Sequence changes in an antibody Fv modelled against ribonuclease VapC

The target was ribonuclease VapC from Bacteria candidate phyla, possibly a single domain of the protein: MTRVVVDASVAVKWFVPEELSPEARMFLAAEYELLAPDLLWAELGNALWKKHRRRELDPRTARRLLRDFSRIRIEYHASERWTETALDLAIRHGVTVYDGLYLALATGSGCRLVTADRRLHEACRKGPLRHLVDWVREIP

The starting binder was an antibody Fv with a heavy chain (HC) and a light chain (LC): VH: QVQLQQSGPELEKPGASVKISCKASGYTFTDYPINWVKQSHGKSLEWIGLIFPPRGFASYNQKFRGKATLTVDKSSSTAYMDLLSLTSEDSAVYFCARFSIVFPWEAYWGSGTPVTVSS VL: DIELTQSPAIMSASPGEKVTMTCSASSSVKFIHWYQQKSGTSPKRWIYDTSNLASGVPGRFSGSGSGNSYSLTISSVEAEDDATYYCQQDWRYPITFGSGTKVEIK

The predicted pose of the binder on its target:
Amino acid sequence: MTRVVVDASVAVKWFVPEELSPEARMFLAAEYELLAPDLLWAELGNALWKKHRRRELDPRTARRLLRDFSRIRIEYHASERWTETALDLAIRHGVTVYDGLYLALATGSGCRLVTADRRLHEACRKGPLRHLVDWVREIP
Amino acid sequence: QVQLQQSGPELEKPGASVKISCKASGYTFTDYPINWVKQSHGKSLEWIGLIFPPRGFASYNQKFRGKATLTVDKSSSTAYMDLLSLTSEDSAVYFCARFSIVFPWEAYWGSGTPVTVSS
Amino acid sequence: DIELTQSPAIMSASPGEKVTMTCSASSSVKFIHWYQQKSGTSPKRWIYDTSNLASGVPGRFSGSGSGNSYSLTISSVEAEDDATYYCQQDWRYPITFGSGTKVEIK
């Protein structure tokens, strides 16, 4: 069982068919144990709201998808517990505190963050955090 | 309209191997995993595993590791299951099915492939 | 593995009777799905996420439960309900199925 932290960019792709959705769904396999800060719920809601504003989802579908997310077994960690570490990472590496929460959890849990957010992946790829973050397609 | 077309009945001897096919149509094959399920003589259903077509990544029920091998051919939209070292306990109907935790409202099943292992 | 125990294994009912069958999980799950299988055919998803009817399923069917204990109820059975019903969980791997409840309509 491989433990991985996932972010909203990966989780949205499970339910909304788009680029990299098949790759994201591979993390729903038995080989993976999924972790996330509880912030993930708010980020999913925001991602669905953005798709609605772009007229890609109606309100009923957006609410249903958010409910459907609860069927994925994820080990949630209280964001408050990780916020100080997240702030330190944000200051040191020029990422947001929100990105920092996922990175802090990955560090504290001894595992890697899998992302489909190109901005986050590129921000970490060439620095000291590069061993902490995997691109969703690049997992062996 | 989603369809999973399975290969026909198999009669084999103990120790042989068999390869069962499952051809998908009516959807984009690489977008969804294919599950395999064993049904012993009109009774229990056992999940064998699933395969993700984009990269051929297979995830198995530990009970079937070494017994079953799952593969795909993306060019023909076909999933395969190889059963190895057949015994009489492998006599069953084998289904391929498209179901997923993320789309719980739907499940599409093949018609099943009977496999009979006789001495 | 989460074992799903269905009860009863077999039941008989006359048209118009109410029947209830149970599915007990060896560990707590978040939801259960139900399949209907008629002799010689593939299973059909009948109820998903504990209580939602799949497309085309008659309103006389209902599902309920939580945690370790789930049930399927047919409020007034009809001849076409003669089948075996299986519960299934996909909350934890491996995916597992119940042993089935065979409903015979007399």

Numbering is sequential along each chain, and residues without an HC or LC label belong to the target. All structures and binding outcomes were computed, and none was measured in the lab.

The site combined helical residues, including Phe15, Arg25, Met26, Leu28 and Arg71, with loop residues such as Ala29, Glu31, Ile72 and Arg73. In the starting model, CDR-H2 covered Met26 and Ala29, while HC Ser59 and HC Arg65 made polar contacts with Glu31. CDR-H3 reached Phe15, Arg25 and Arg71, and the light chain met Ser70, Arg71, Arg73 and the stretch from Leu28 to Ala30. Each mutant was built on and compared with the template, the best design up to that point.

LC Y93R replaced a CDR-L3 tyrosine that lay against Leu28, Ala29 and Ala30 and hydrogen-bonded to the Leu28 backbone. The change yielded a far looser predicted binder and was discarded. The mutant could not be placed reliably on the target. A flexible, charged arginine was probably a poor substitute for a ring that covered small nonpolar side chains and held its hydroxyl against the main chain.

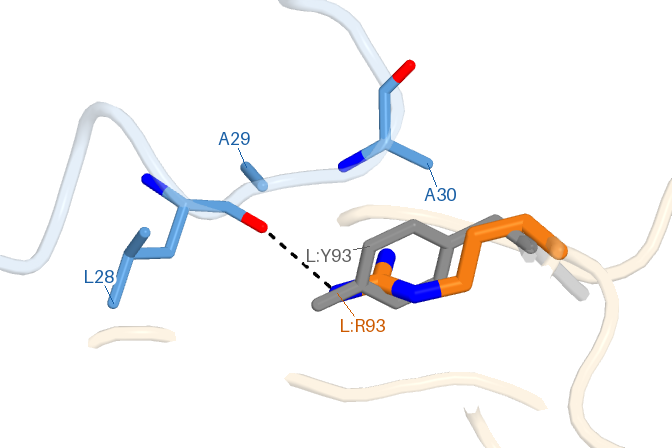
LC Y93R is shown with target Leu28, Ala29 and Ala30, with the old side chain in gray, the new one in orange and target residues in blue. Dashes in these pictures mark polar contacts in a single prediction; the discussion ignores those that don't recur across predictions.

HC P104S altered a CDR-H3 proline that rested against Arg71. It raised predicted affinity, and the mutant became the template. HC Ser104 kept the packing and added a hydrogen bond to Arg71, while HC Val102 gained a backbone hydrogen bond to the same residue. Serine offers a hydroxyl and frees the backbone from the proline ring, which may have let the loop fit more closely around the arginine.

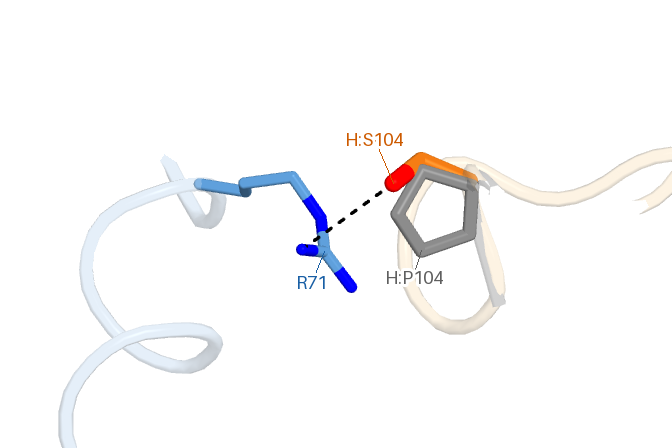
HC P104S is shown with target Arg71.

HC Y32E + HC V102I + LC W91Y was examined next. HC Tyr32 had no persistent target contact, HC Val102 touched Trp14 and Phe15 and bonded to Arg71 through the backbone, and LC Trp91 lay against Arg71 and Arg73. Predicted binding was greatly diminished, and the template was kept. No dependable complex emerged, so the loss could not be assigned to one change. Even HC Tyr32 could have mattered, since aromatic residues outside an interface can support the loops within it.

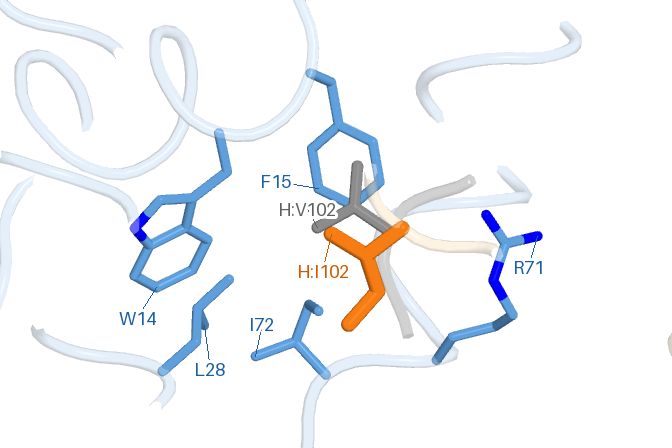
HC V102I, overlaid on the template's pose, is shown with target Trp14, Phe15, Leu28, Arg71 and Ile72.

HC F57D + HC A58R changed adjacent CDR-H2 residues. HC Phe57 contacted Met26, Glu31 and Pro140, whereas HC Ala58 only grazed Glu31. The pair appeared strongly unfavorable to modelled binding and was dropped. Its position on the target was uncertain. Aspartate would remove a broad packing surface and put a negative charge near Glu31, a plausible explanation, although the arginine was not tested separately.

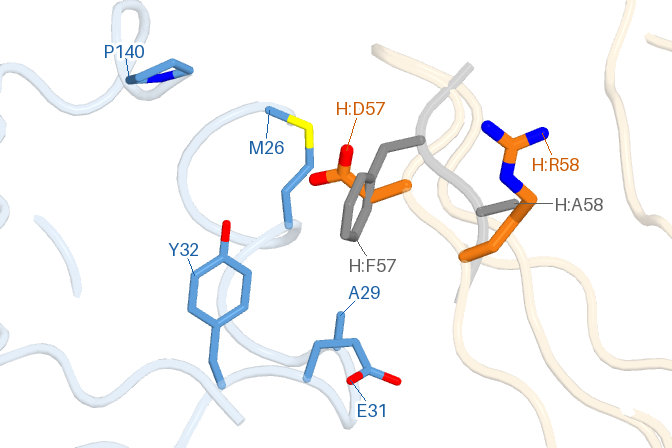
HC F57D + HC A58R is shown with target Met26, Ala29, Glu31, Tyr32 and Pro140.

HC F52V + LC D49I + LC R92G involved three loops. HC Phe52 sat on Arg25, Met26 and Ala29, LC Asp49 formed a salt bridge with Arg71, and LC Arg92 lay against Arg73 despite their shared charge. This mutant was expected to bind far more weakly than the template and was not retained. It had no well-defined binding mode. Any relief of repulsion at Arg73 was presumably outweighed by losing the ring or the salt bridge, or by the flexibility of glycine.

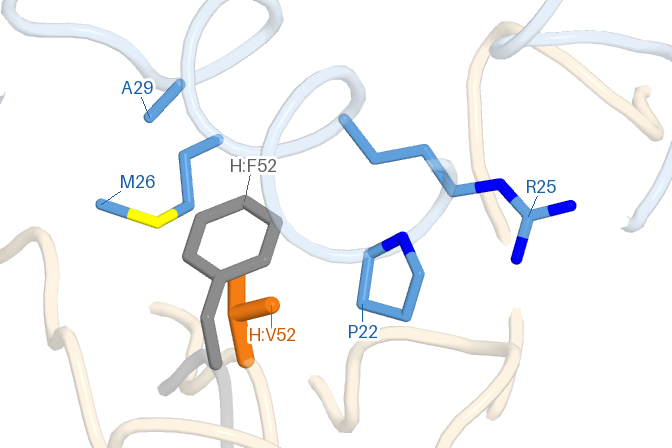
HC F52V is shown with target Pro22, Arg25, Met26 and Ala29.

HC F52V + HC R55D + HC F103Q paired the same valine with different changes. Alongside HC Phe52 on Arg25, Met26 and Ala29, HC Phe103 touched Arg25, and HC Arg55 lay against Arg137 and hydrogen-bonded to its backbone. The combination sharply weakened predicted binding and was set aside. Again, no trustworthy arrangement was found. Both rings flanking Arg25 were gone, and aspartate cannot donate a hydrogen bond as arginine does, so several causes were possible.

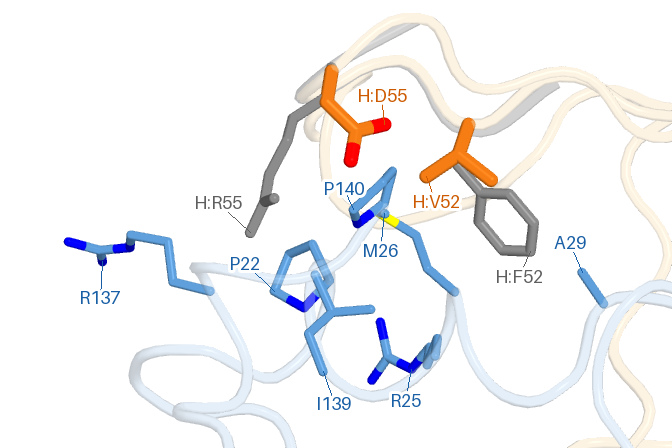
HC R55D and HC F52V, overlaid on the template's pose, are shown with target Pro22, Arg25, Met26, Ala29, Arg137, Ile139 and Pro140.

HC P54V + HC F57H + LC W91Y changed a proline that hardly reached Pro22, the phenylalanine on Met26, Glu31 and Pro140, and the tryptophan on Arg71 and Arg73. It yielded a tighter predicted binder, and all three changes entered the template. HC Val54 packed against Pro22, Glu23 and Met26, HC His57 kept Met26 and hydrogen-bonded to Glu31, and LC Tyr91 retained only Arg73. Better coverage of the helix by valine may have contributed, but no change was isolated. The result also showed that LC W91Y, present in an earlier unfavorable mutant, could be accommodated.

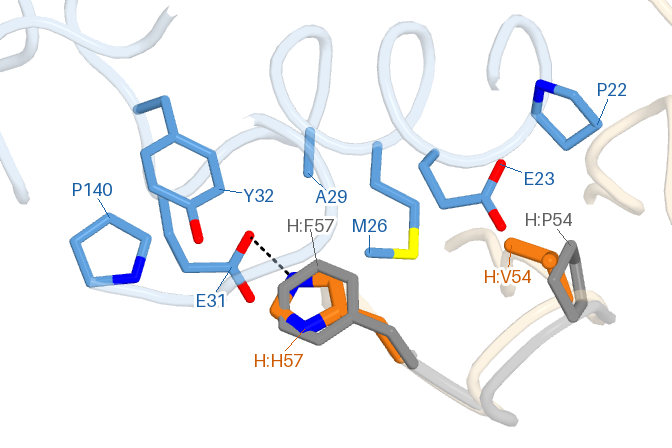
HC F57H and HC P54V are shown with target Pro22, Glu23, Met26, Ala29, Glu31, Tyr32 and Pro140.

HC F52M + HC I101M + LC D49W replaced the ring on Arg25, Met26 and Ala29, an isoleucine that touched Arg71 and Ile72 and made a backbone bond to Arg71, and the aspartate that paired with Arg71 close to Asp68. Computed affinity fell steeply, and the template stood. The mutant had no convincing placement. Flexible methionines may have fitted less well than the stiffer originals, and tryptophan removed the salt bridge while adding considerable bulk.

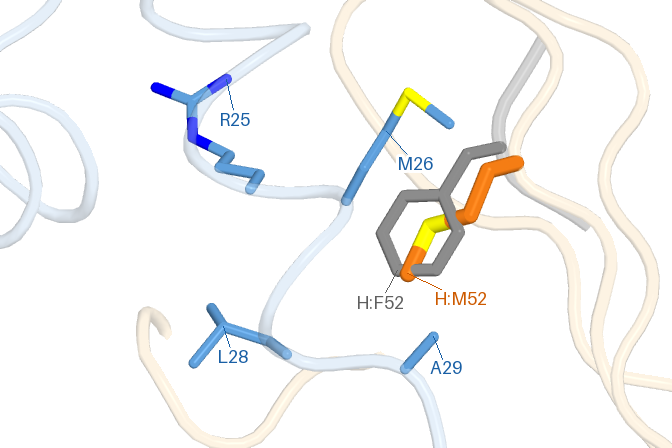
HC F52M is shown with target Arg25, Met26, Leu28 and Ala29.

HC S104P was examined alone, returning proline in place of the serine that packed against and hydrogen-bonded to Arg71. Predicted binding was diminished, so serine stayed. Proline still touched Arg71 but made no hydrogen bond. The two opposite single changes thus favored serine in two different templates, consistent with a useful polar contact at this position.

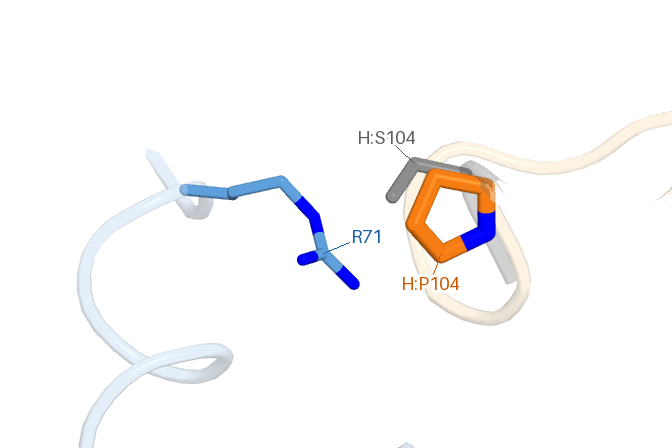
HC S104P is shown with target Arg71.

HC V54H + LC Y91W changed the valine on Pro22, Glu23 and Met26 and the tyrosine on Arg73. The pair seemed unfavorable to predicted binding and was not carried forward. HC His54 gained a hydrogen bond to Glu23 but lost Met26. LC Trp91 regained Arg71, while HC Ile101 lost its packing there. The new bond may not have repaid the lost nonpolar contact, or the larger ring may have competed with CDR-H3 for Arg71.

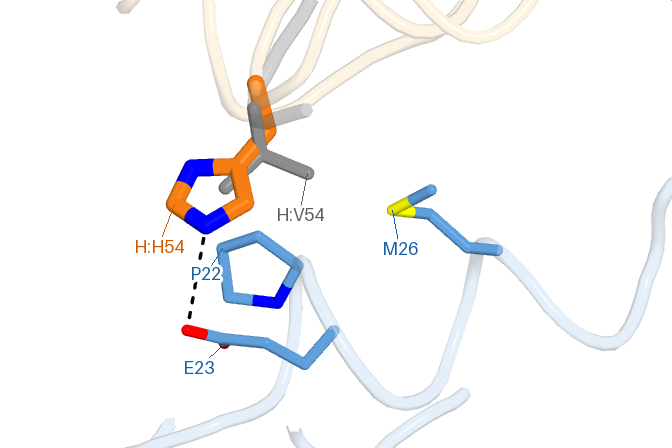
HC V54H is shown with target Pro22, Glu23 and Met26.

HC R55K + HC S100I altered an arginine that touched Met26 and Ile139 and bonded to the Arg137 backbone, together with a serine that had no consistent target contact. The mutant was expected to bind more tightly and became the template. HC Lys55 preserved the backbone bond and the Met26 contact, and packed on Arg137 instead of Ile139. HC Ile100 reached Arg25, while HC Phe103 gained Phe15 and HC Trp105 gained Arg64. Broader CDR-H3 packing was a likely contributor, although the two changes were not separated.

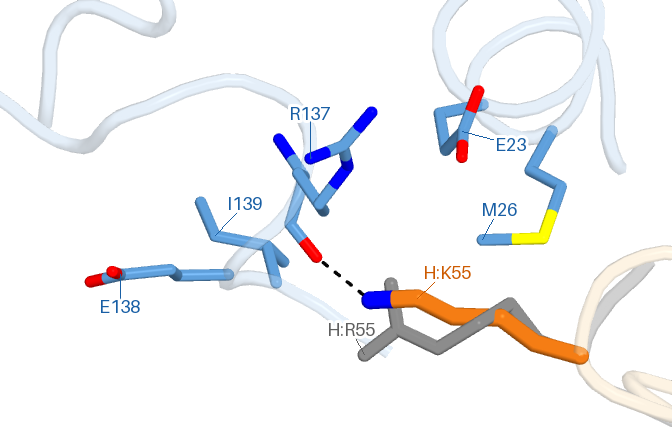
HC R55K is shown with target Glu23, Met26, Arg137, Glu138 and Ile139.

HC H57F + LC N52K replaced the histidine, which now packed on and hydrogen-bonded to Glu31, and a CDR-L2 asparagine with no stable target contact. The pair strengthened modelled binding, and both changes were kept. HC Phe57 gave up the hydrogen bond but spread over Met26, Ala29, Glu31, Tyr32 and Pro140. This largely nonpolar patch probably suited phenylalanine, which suggested that histidine had not driven the earlier gain. LC Lys52 made no lasting contact either, so any contribution from it went unexplained.

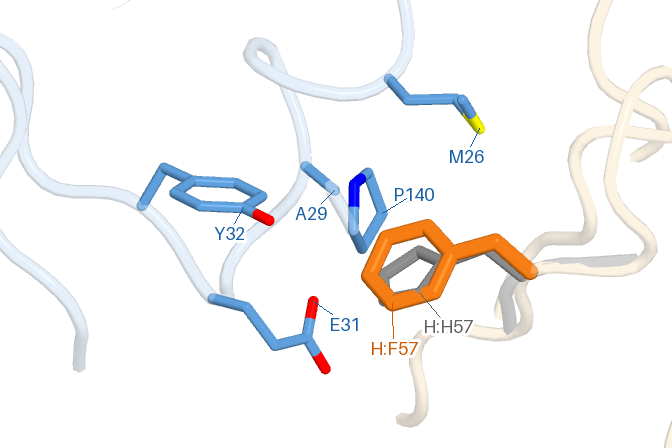
HC H57F is shown with target Met26, Ala29, Glu31, Tyr32 and Pro140.

HC D31I + HC S104T changed a CDR-H1 aspartate that made a backbone hydrogen bond to Arg25 and the serine that engaged Arg71. It yielded a much looser predicted binder and was rejected. HC Ile31 kept the backbone bond, but HC Thr104 bonded to and packed on Asp68 instead of Arg71. HC Ile101 lost its contacts with Arg71 and Ile72, although HC Phe103 gained Trp14 and Leu28 and HC Trp105 gained Phe15. The extra methyl group of threonine may have shifted the loop, and removing a negative charge near Arg25 could also have been costly.

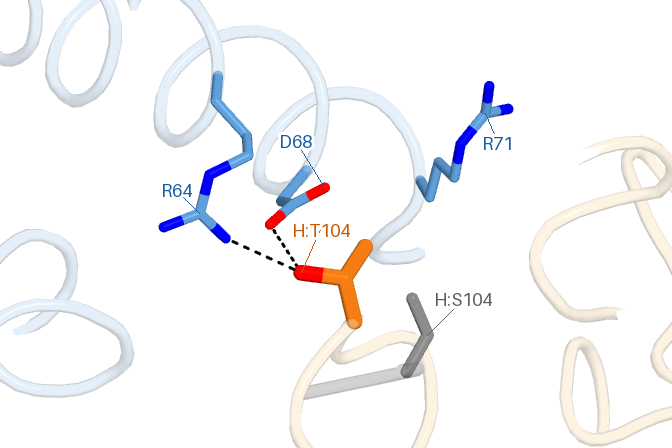
HC S104T is shown with target Arg64, Asp68 and Arg71.

HC K55R + HC V102I enlarged the lysine on Met26 and the Arg137 backbone, and the valine that touched Trp14 and Phe15 and made a backbone bond to Arg71. It lowered predicted affinity, and the template was unchanged. HC Arg55 kept its contacts but brought its charge close to Arg137. HC Ile102 additionally reached Arg25, Leu28 and Ile72, while HC Ser104 lost its packing on Arg71. Repulsion or crowding within CDR-H3 may have offset the wider contact.

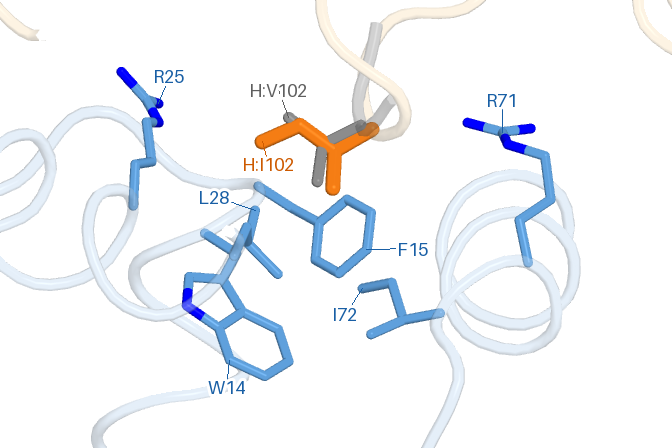
HC V102I is shown with target Trp14, Phe15, Arg25, Leu28, Arg71 and Ile72.

HC F52W + LC Y91V was examined at the phenylalanine on Arg25 and Met26 and the tyrosine on Arg73. Computed binding was greatly diminished, and neither change was adopted. HC Trp52 added Ala29, but LC Val91 no longer held the target. HC Ile101 lost Ile72, HC Val102 lost Trp14, and HC Ser104 lost its packing on Arg71. Valine was probably too short to reach Arg73, and either change could have disturbed the seating of CDR-H3.

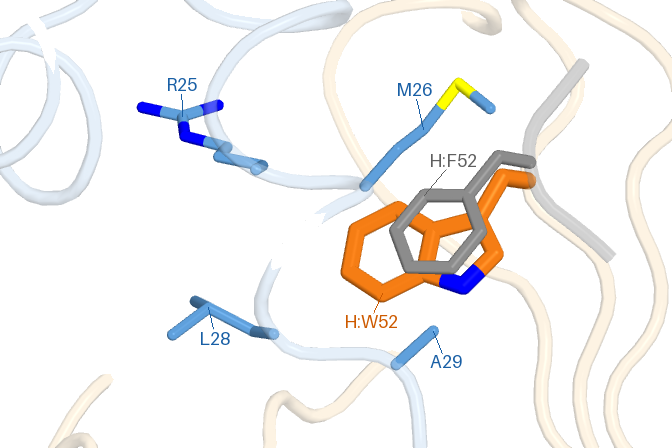
HC F52W is shown with target Arg25, Met26, Leu28 and Ala29.

The best design carried HC P54V + HC R55K + HC S100I + HC P104S + LC N52K + LC W91Y. It had a confidently modelled interface and was predicted to bind far better than the starting Fv.

Its sequence was: VH: QVQLQQSGPELEKPGASVKISCKASGYTFTDYPINWVKQSHGKSLEWIGLIFPVKGFASYNQKFRGKATLTVDKSSSTAYMDLLSLTSEDSAVYFCARFIIVFSWEAYWGSGTPVTVSS VL: DIELTQSPAIMSASPGEKVTMTCSASSSVKFIHWYQQKSGTSPKRWIYDTSKLASGVPGRFSGSGSGNSYSLTISSVEAEDDATYYCQQDYRYPITFGSGTKVEIK

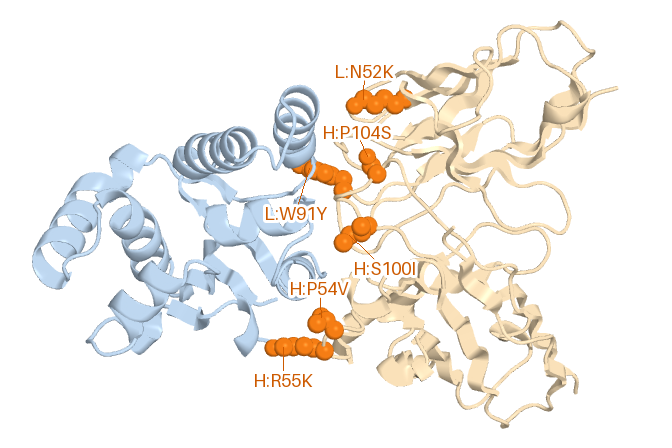
The final complex is shown with the target in pale blue, the binder in pale orange and the side chains that differ from the start as orange spheres.

The predictions favored a binder that surrounded Arg71, with a small hydrogen-bonding serine at HC 104, backbone bonds from HC Ile101 and HC Val102, and a salt bridge from LC Asp49. They also favored nonpolar cover over the surface from Pro22 to Ala30, supplied by aromatic HC Phe52, HC Phe57, HC Phe103 and LC Tyr93 and by branched HC Val54 and HC Ile100. Lysine at HC 55 suited the Arg137 backbone, and tyrosine at LC 91 suited Arg73. HC Ser59 and HC Arg65 held Glu31 but were never varied. Only the preferences at HC 104 and LC 93 rested on single changes, and the rest were inferred from combinations.

The predictions argued against replacing interface rings with charged or small side chains, removing the acidic partner of Arg71, and putting proline or, less certainly, threonine at HC 104. Extra contacts were not enough in themselves, as mutants that gained them while loosening the hold of CDR-H3 on Arg71 were predicted to bind more weakly.